Varying an antibody Fv against an actinomycete cupin

The target is a cupin from Actinomycetes, a member of a family built around a small beta barrel. The sequence used here may be one domain of the protein, and the antibody's site on it spans several loops and neighboring strands.

Target: MLNCTRIYADDQGAARFEDIRIPMTPEEPGPETLSVSEVFGASGLIFARAVAGGGHPDQPEPRRALGIVLAGSSEISASGETRTFTTGDILLIEDTEGVGHSSRTADGFLVALAILDPPR

Starting Fv: VH: QVQLVQSGAEVKKPGSSVKVSCKASGGNFNRSKISWVRQAPGQGLEYLGYIIPIKDTANYNEKFKGRVTITADKSTSTAYMELSSLRSEDTAVYYCAREIFKVKGQTELEFVWGQGTMVTVSS VL: DVVMTQSPLSLPVTLGQPASISCRSSQSLLFLGGYDLLNWFQQRPGQSPRRLIYKGSNRASGVPDRFSGSGSGTDFTLKISRVEAEDVGVYYCMQDLAVPFTFGQGTKLEIK

Predicted structure:
């Protein structure tokens, strides 16, 4: 299992966090084998960087994305809650409508964003 | 009908404070971005900050951080902007503007401006 | 701060003729590979502004189809296909990608 933080828009349009797990399945029976997730269909990959003091204001995400923090840290503010994300953290960003979330970094932040295909 | 009605004109002395109200009607107040923008006489537009009532947090232009406070009262659908330590260069028309966020495939985004509030700062 | 530069600052136009206003930003306004966070506003003499275009090219509700927005990244254009007397006023572009949100200097459109 791989820990991931989901960001989504609730029925009132507020962005919320949800802790989820991505299933990891061993390729072969037995200990210490390689485990893999399902395949995530993606149409592109973006790298986004903010310098110290940067980030973005409240906006809904343009498309569903899977974010992987490569360096630094960022505070992401949803409605009523702010969480800190740092290197190795994984985000499933699905607040494509509603008020969105904001972000800010004290020391700089680099993220890889896989632009996910729409859900089936 | 989406409308914003602002409080009346004010004349203030330097060093004092002003608080402008912005009453919203129509649409979903909580799912709005309420922005404050000013326009000095004969000049262009300058952004002060915004609040999203459902999130209940404000974002400020750093130029004004420490002097500006933006709040919202969800029970009365009213946003407020307070500017302290007024100077003569703060003389301007102050506007609120409202953007309603889209949910669940709704097609229209509403964006409206208030009528403006003249704030004059003079000795 | 993102600097927004409009051209021209004064635009005399013959009634019924097209008009074009340019807006350039000091950095790309494309949000995460999705849409451009660029707005156009019109302010008629003595009135509050109103939004004409949002997200680069989307016409706001109630705005006549003679108004159109185009461009992406750093270069944007507002076009009026046939200028009418009611189009007199000042036009502003605004970015809402980065705080503080910033406006262009304004373009004053006049009928000559």
């Amino acid at each position: 299992m791989l820990n991931c933080t989901r960001i989504y828009a609730d029925d009132q349009g507020a962005a919320r966090f949800e802790d989820i797990r991505i299933p990891m399945t061993p390729e072969e029976p037995g200990p210490e084998t390689l485990s893999v997730s399902e395949v995530f269909g993606a149409s592109g990959l973006i790298f986004a960087r903010a310098v110290a003091g940067g980030g973005h204001p409240d906006q809904p995400e343009p498309r569903r994305a899977l974010g992987i923090v490569l360096a630094g840290s960022s505070e992401i503010s949803a409605s009523g809650e702010t969480r800190t994300f740092t290197t190795g953290d994984i985000l499933l960003i699905e607040d494509t409508e509603g008020v969105g979330h904001s972000s800010r970094t004290a020391d700089g932040f680099l993220v890889a964003l896989a632009i996910l295909d729409p859900p089936r | 009908q989406v409308q914003l009605v602002q409080s009346g004109a004010e004349v203030k002395k330097p060093g004092s404070s002003v608080k402008v109200s912005c009453k919203a009607s129509g649409g979903n107040f909580n799912r709005s971005k309420i922005s404050w923008v000013r326009q000095a006489p004969g000049q262009g537009l300058e952004y002060l900050g915004y609040i999203i009532p459902i999130k209940d947090t404000a974002n400020y232009n750093e130029k004004f951080k420490g002097r500006v406070t933006i709040t919202a009262d969800k029970s009365t659908s009213t946003a407020y902007m307070e500017l302290s330590s007024l100077r003569s260069e703060d003389t301007a028309v102050y506007y609120c503007a409202r953007e309603i966020f889209k949910v669940k495939g709704q097609t229209e985004l509403e964006f409206v401006w208030g009528q403006g509030t003249m704030v004059t700062v003079s000795s | 701060d993102v600097v927004m530069t409009q051209s021209p600052l004064s635009l005399p136009v013959t009634l019924g003729q097209p008009a074009s206003i340019s807006c350039r930003s000091s950095q790309s306004l494309l949000f995460l590979g999705g849409y451009d966070l660029l707005n156009w506003f019109q302010q008629r003499p003595g009135q509050s502004p109103r939004r004409l275009i949002y997200k680069g090219s989307n016409r706001a509700s109630g705005v006549p189809d003679r108004f159109s927005g185009s461009g992406s990244g750093t270069d944007f254009t507002l076009k009026i296909s046939r200028v009418e007397a009611e189009d007199v006023g000042v036009y502003y572009c605004m970015q809402d990608l980065a705080v503080p949100f910033t406006f262009g200097q304004g373009t004053k459109l006049e009928i000559k």

Numbering is sequential along each chain. Antibody residues carry a VH or VL label, and unlabeled residues belong to the target, whose site includes the stretches D11 to A14, H56 to R63, S77 to S79 and E97 to V99. All structures and effects described here are computed, and none has been confirmed by experiment. The starting Fv is the first running best.

Design 1 makes VL F31Q in CDR-L1, where the phenylalanine rests against H56, Q59 and P62. Predicted affinity falls sharply. No reliable binding arrangement emerges, which suggests that a flexible, polar amide cannot replace an aromatic face on this patch.

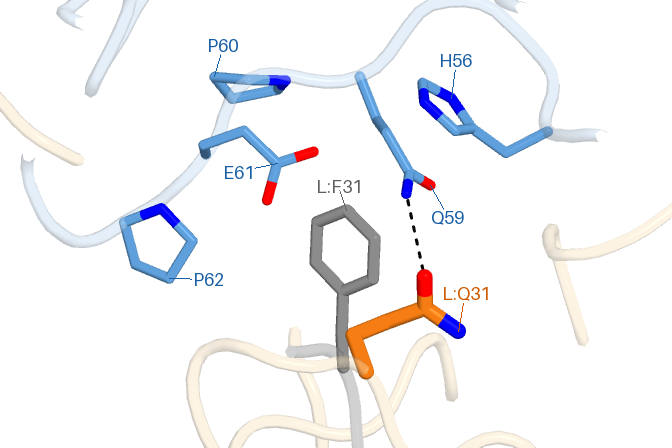
VL F31Q beside H56, Q59 and P62, with the old side chain gray, the new one orange and target residues blue. Only one of the repeated predictions is pictured each time, with dashes for its possible hydrogen bonds; the discussion ignores those that don't recur across predictions.

Design 2 combines VL G33W + VL F101W. The glycine's backbone hydrogen bonds to R63, and the CDR-L3 phenylalanine lies against P57. The pair is computed to be strongly unfavorable. The antibody cannot be placed with confidence, perhaps because one or both tryptophans are too bulky.

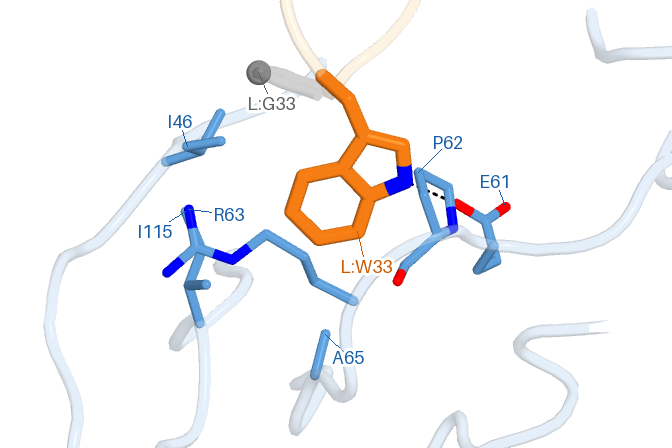
VL G33W near I46, P62 and R63.

Design 3 makes VL G34A at a CDR-L1 glycine that only grazes P62 and R63. Predicted affinity rises, and this becomes the running best. The added methyl meets P62, while VL L32 gains contact with I46 and VH F101 with P60. Hydrogen bonds from VL to Q59, P60 and R63 disappear, so better nonpolar packing seems to outweigh them.

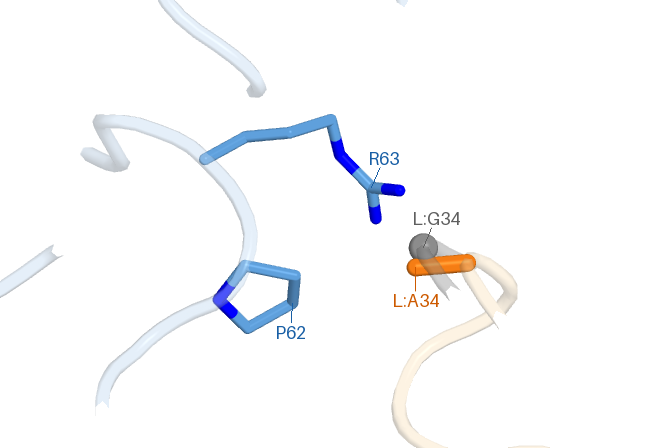
VL G34A beside P62 and R63.

Design 4 makes VH F101Y in CDR-H3, adding a hydroxyl to a ring that touches P60, G98 and V99. Predicted affinity is essentially unchanged, and the mutation is not kept. Tyrosine touches the same residues, so the shared ring probably does the work.

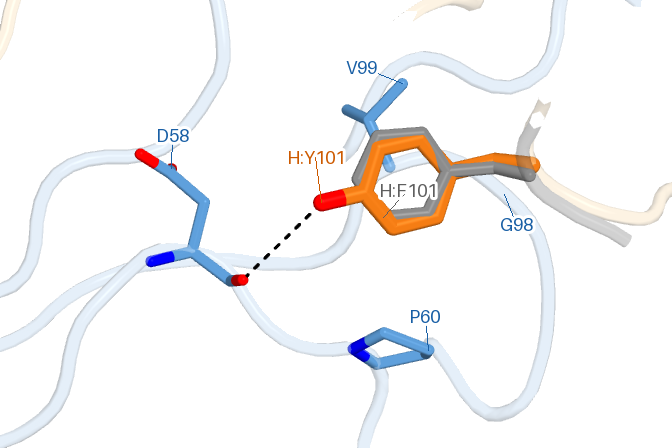
VH F101Y among P60, G98 and V99.

Design 5 carries VH K55Y + VL A34Y + VL L97H. The CDR-H2 lysine forms a salt bridge with D58 and hydrogen bonds to S77 and S102, the alanine sits against P62, and the CDR-L3 leucine brushes P57. Predicted affinity decreases steeply. No dependable complex is modelled. Loss of the lysine's polar network and crowding at P62 are both plausible causes.

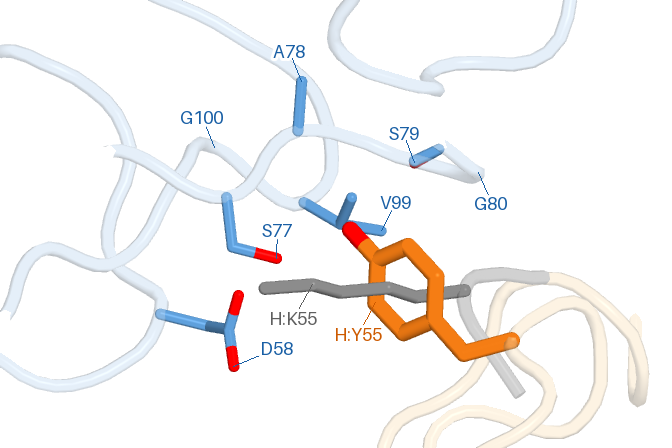
VH K55Y laid onto the earlier design's pose, near D58, S77 and S79.

Design 6 pairs VH K55N + VL Y35A, changing the same lysine and a CDR-L1 tyrosine that leans on P62. The combination is computed to be unfavorable. Asparagine bonds to the S79 backbone but gives up D58, S77 and S102, and alanine makes no lasting contact. VH I54 also loses its packing as VH N28 and VH R31 engage nearby. These new contacts apparently cannot repay the losses, though neither mutation can be blamed alone.

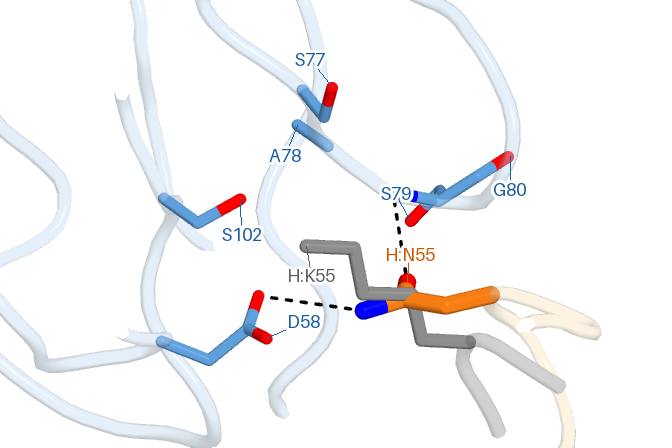
VH K55N with D58, S77, S79 and S102.

Design 7 makes VH I54Y + VH N59D + VH F101T. In CDR-H2, the isoleucine touches Q12, A14 and V99, and the asparagine skims D58. The phenylalanine covers P60, G98 and V99. Predicted affinity holds about level, leaving the running best in place. Tyrosine contacts A14, S79 and V99 and bonds to the A15 backbone, while aspartate and threonine make little contact. Gains and losses may cancel.

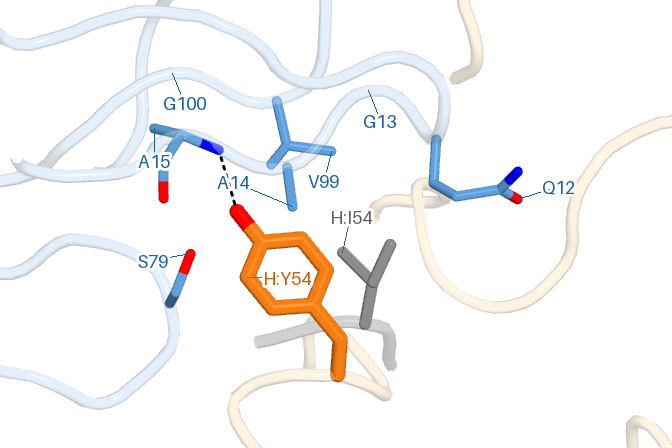
VH I54Y near A14, A15, S79 and V99.

Design 8 introduces VH K33R + VL G33R. The CDR-H1 lysine scarcely reaches D58, and the glycine now only brushes R63. Predicted affinity increases, and both mutations join the running best. VH R33 hydrogen bonds to the D58 backbone, and the backbone of VL R33 bonds to R63, although VL L37 slips off Q59. Arginine's longer reach may help at D58, but the contributions are not separated.

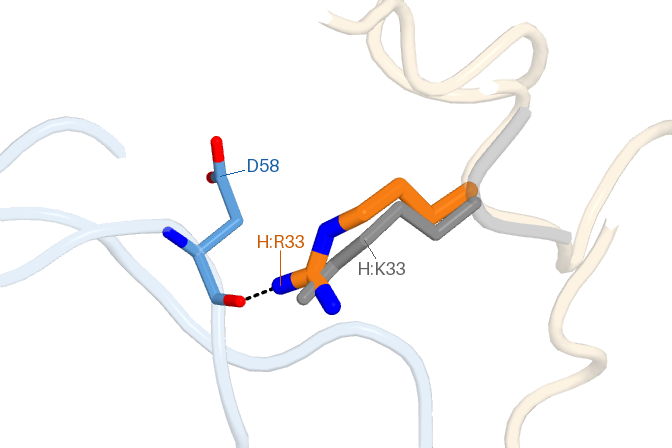
VH K33R beside D58.

Design 9 combines VH R31A + VH E110A + VL V99L. The CDR-H1 arginine lightly touches Q12, G13 and V99, the CDR-H3 glutamate has no stable target contact, and the CDR-L3 valine rests on P57. The set is computed to be favorable and is carried forward. None of the new side chains makes a firm contact, but VH K102 gains a salt bridge to E97 and VH V103 meets G13. The benefit may be indirect, through a resettled CDR-H3.

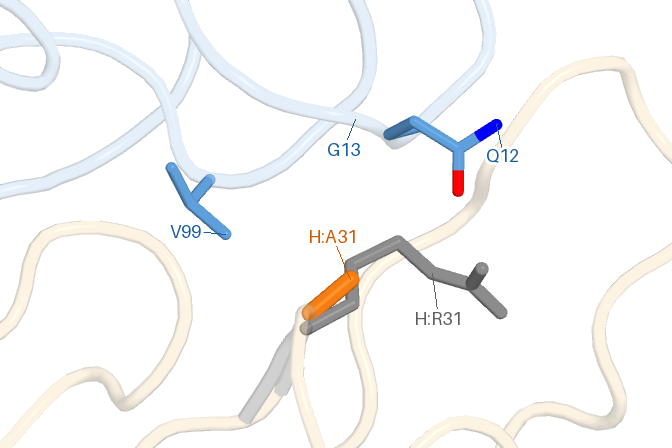
VH R31A near Q12, G13 and V99.

Design 10 makes VH A31V, enlarging an alanine at the fringe of Q12 and V99. Predicted affinity hardly moves, so alanine stays. Valine nestles against Q12, G13, A14 and V99 while VH I54 loses its hold there, suggesting that one side chain simply takes over from another.

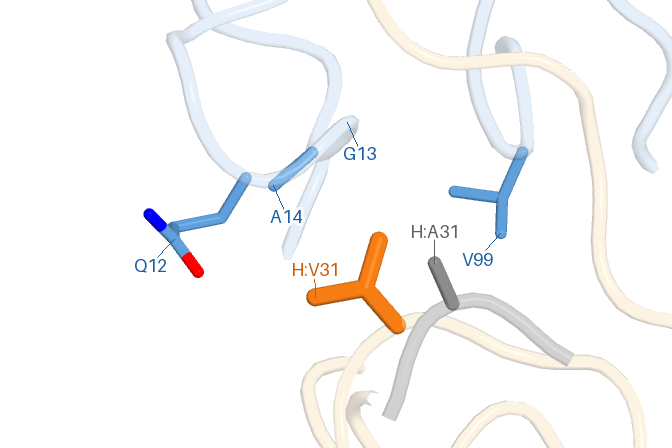
VH A31V with Q12, G13, A14 and V99.

Design 11 carries VH I52Y + VH K102Y + VH V103N. The CDR-H2 isoleucine contacts D58 and V99. In CDR-H3, the lysine pairs with E97 and shares a backbone hydrogen bond with G98, and the valine touches Q12 and G13. Predicted affinity falls by a wide margin. VH Y52 keeps its neighbors, but the CDR-H3 positions largely disengage, and VH R33 and VH Y50 lose their bonds to the D58 backbone. Disruption at both patches probably contributes.

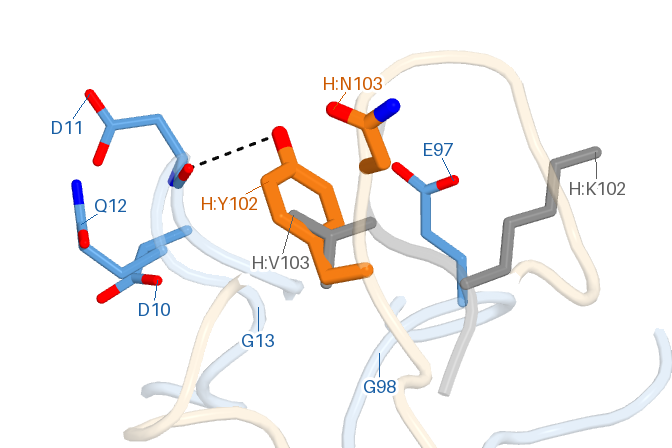
VH K102Y + VH V103N near Q12, G13, E97 and G98.

Design 12 makes VH I54L at the isoleucine lying against Q12, A14 and V99. The swap is computed to be neutral and is not retained. Leucine covers G13, A14 and V99, while VH K55 loses some contact with S77 and S102. A similar hydrophobic side chain seems to serve about equally well.

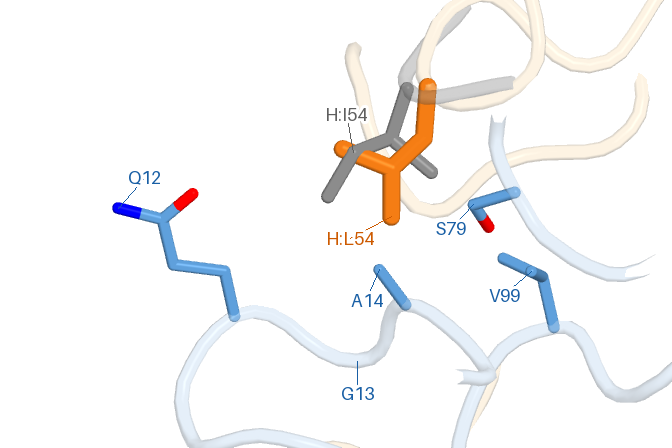
VH I54L among Q12, G13, A14 and V99.

Design 13 pairs VH Y50R + VL L32N. The CDR-H2 tyrosine lies over P57 and D58, bonding to the latter's backbone and side chain. The CDR-L1 leucine contacts I46, P62 and L113. Predicted affinity decreases greatly. Arginine forms a salt bridge with D58 and asparagine bonds to E61, but these positions give up P57, I46 and L113. New polar bonds appear to be a poor trade for that packing.

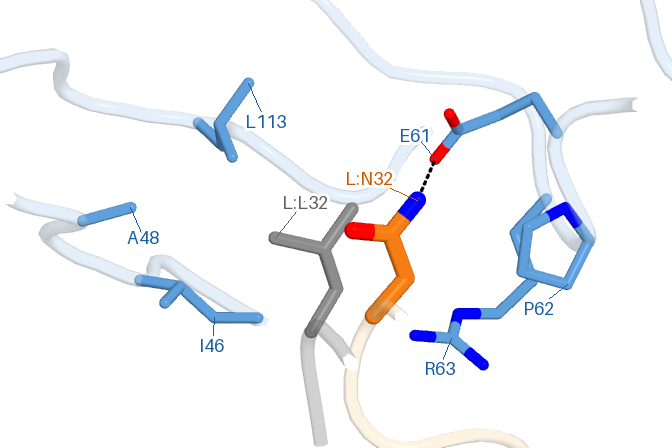
VL L32N with I46, E61, P62 and L113.

Design 14 makes VH R33T + VH F101T + VL L32F. The arginine bonds to the D58 backbone, the phenylalanine spans P60, G98 and V99, and the leucine sits among I46, P62 and L113. The result is computed to be highly unfavorable. Both threonines lack steady contacts, and the antibody shifts, with VL F32 against L116. Since VH F101T also appears in the neutral design 7, its effect cannot be judged apart from its companions.

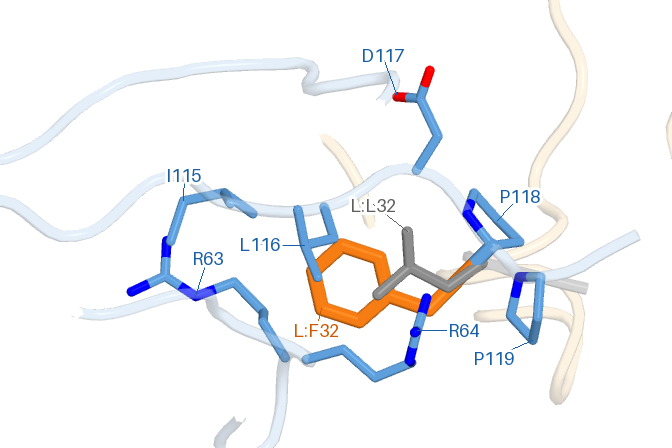
VL L32F near R63, I115 and L116, with the old binder laid onto the new pose.

Design 15 combines VH P53I + VL L37N. The CDR-H2 proline has no persistent target contact, and the CDR-L1 leucine just reaches Q59. Predicted affinity stays about the same, and neither mutation is kept. Isoleucine also stays clear of the target. Asparagine hydrogen bonds to Q59, a gain perhaps offset by VL R33 losing its bond to R63.

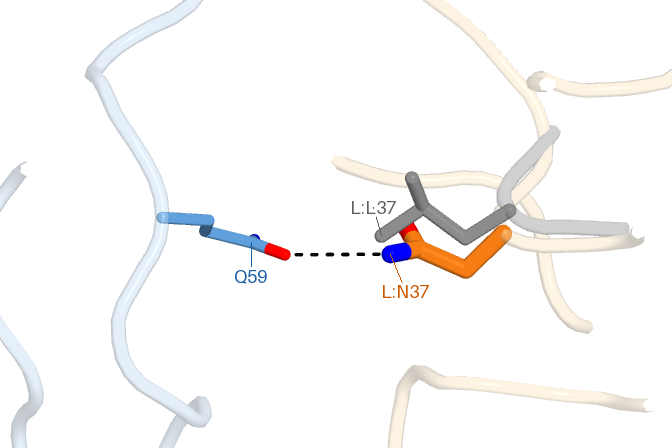
VL L37N beside Q59.

The best overall is design 9, which carries VH R31A + VH K33R + VH E110A + VL G33R + VL G34A + VL V99L. Its predicted affinity is far above that of the starting Fv, and its interface is modelled with confidence.

Final Fv: VH: QVQLVQSGAEVKKPGSSVKVSCKASGGNFNASRISWVRQAPGQGLEYLGYIIPIKDTANYNEKFKGRVTITADKSTSTAYMELSSLRSEDTAVYYCAREIFKVKGQTELAFVWGQGTMVTVSS VL: DVVMTQSPLSLPVTLGQPASISCRSSQSLLFLRAYDLLNWFQQRPGQSPRRLIYKGSNRASGVPDRFSGSGSGTDFTLKISRVEAEDVGVYYCMQDLALPFTFGQGTKLEIK

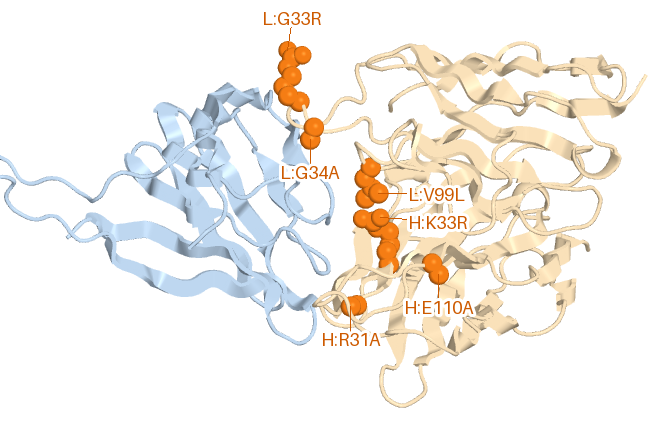
The whole final complex, with the target pale blue, the binder pale orange and side chains that differ from the start as orange spheres.

The predictions favor a binder that holds the P57 to R63 loop with two kinds of chemistry. Around D58, they favor hydrogen bond donors and positive charge, supplied by VH R33, VH Y50 and VH K55. Around P62, they favor nonpolar packing, with an aromatic ring at VL 31, alanine over glycine at VL 34, and probably leucine at VL 32 and tyrosine at VL 35. Beside these, VH K102 pairs with E97, VH 101 accepts phenylalanine or tyrosine, and VH 54 accepts isoleucine or leucine.

They disfavor trading the VL F31 ring for glutamine. On the less direct evidence of combined mutations, they also argue against replacing VH Y50, VH K55 or VH K102, and against large aromatics at VL 33 or VL 34. An added contact brings little predicted benefit when it displaces an existing one.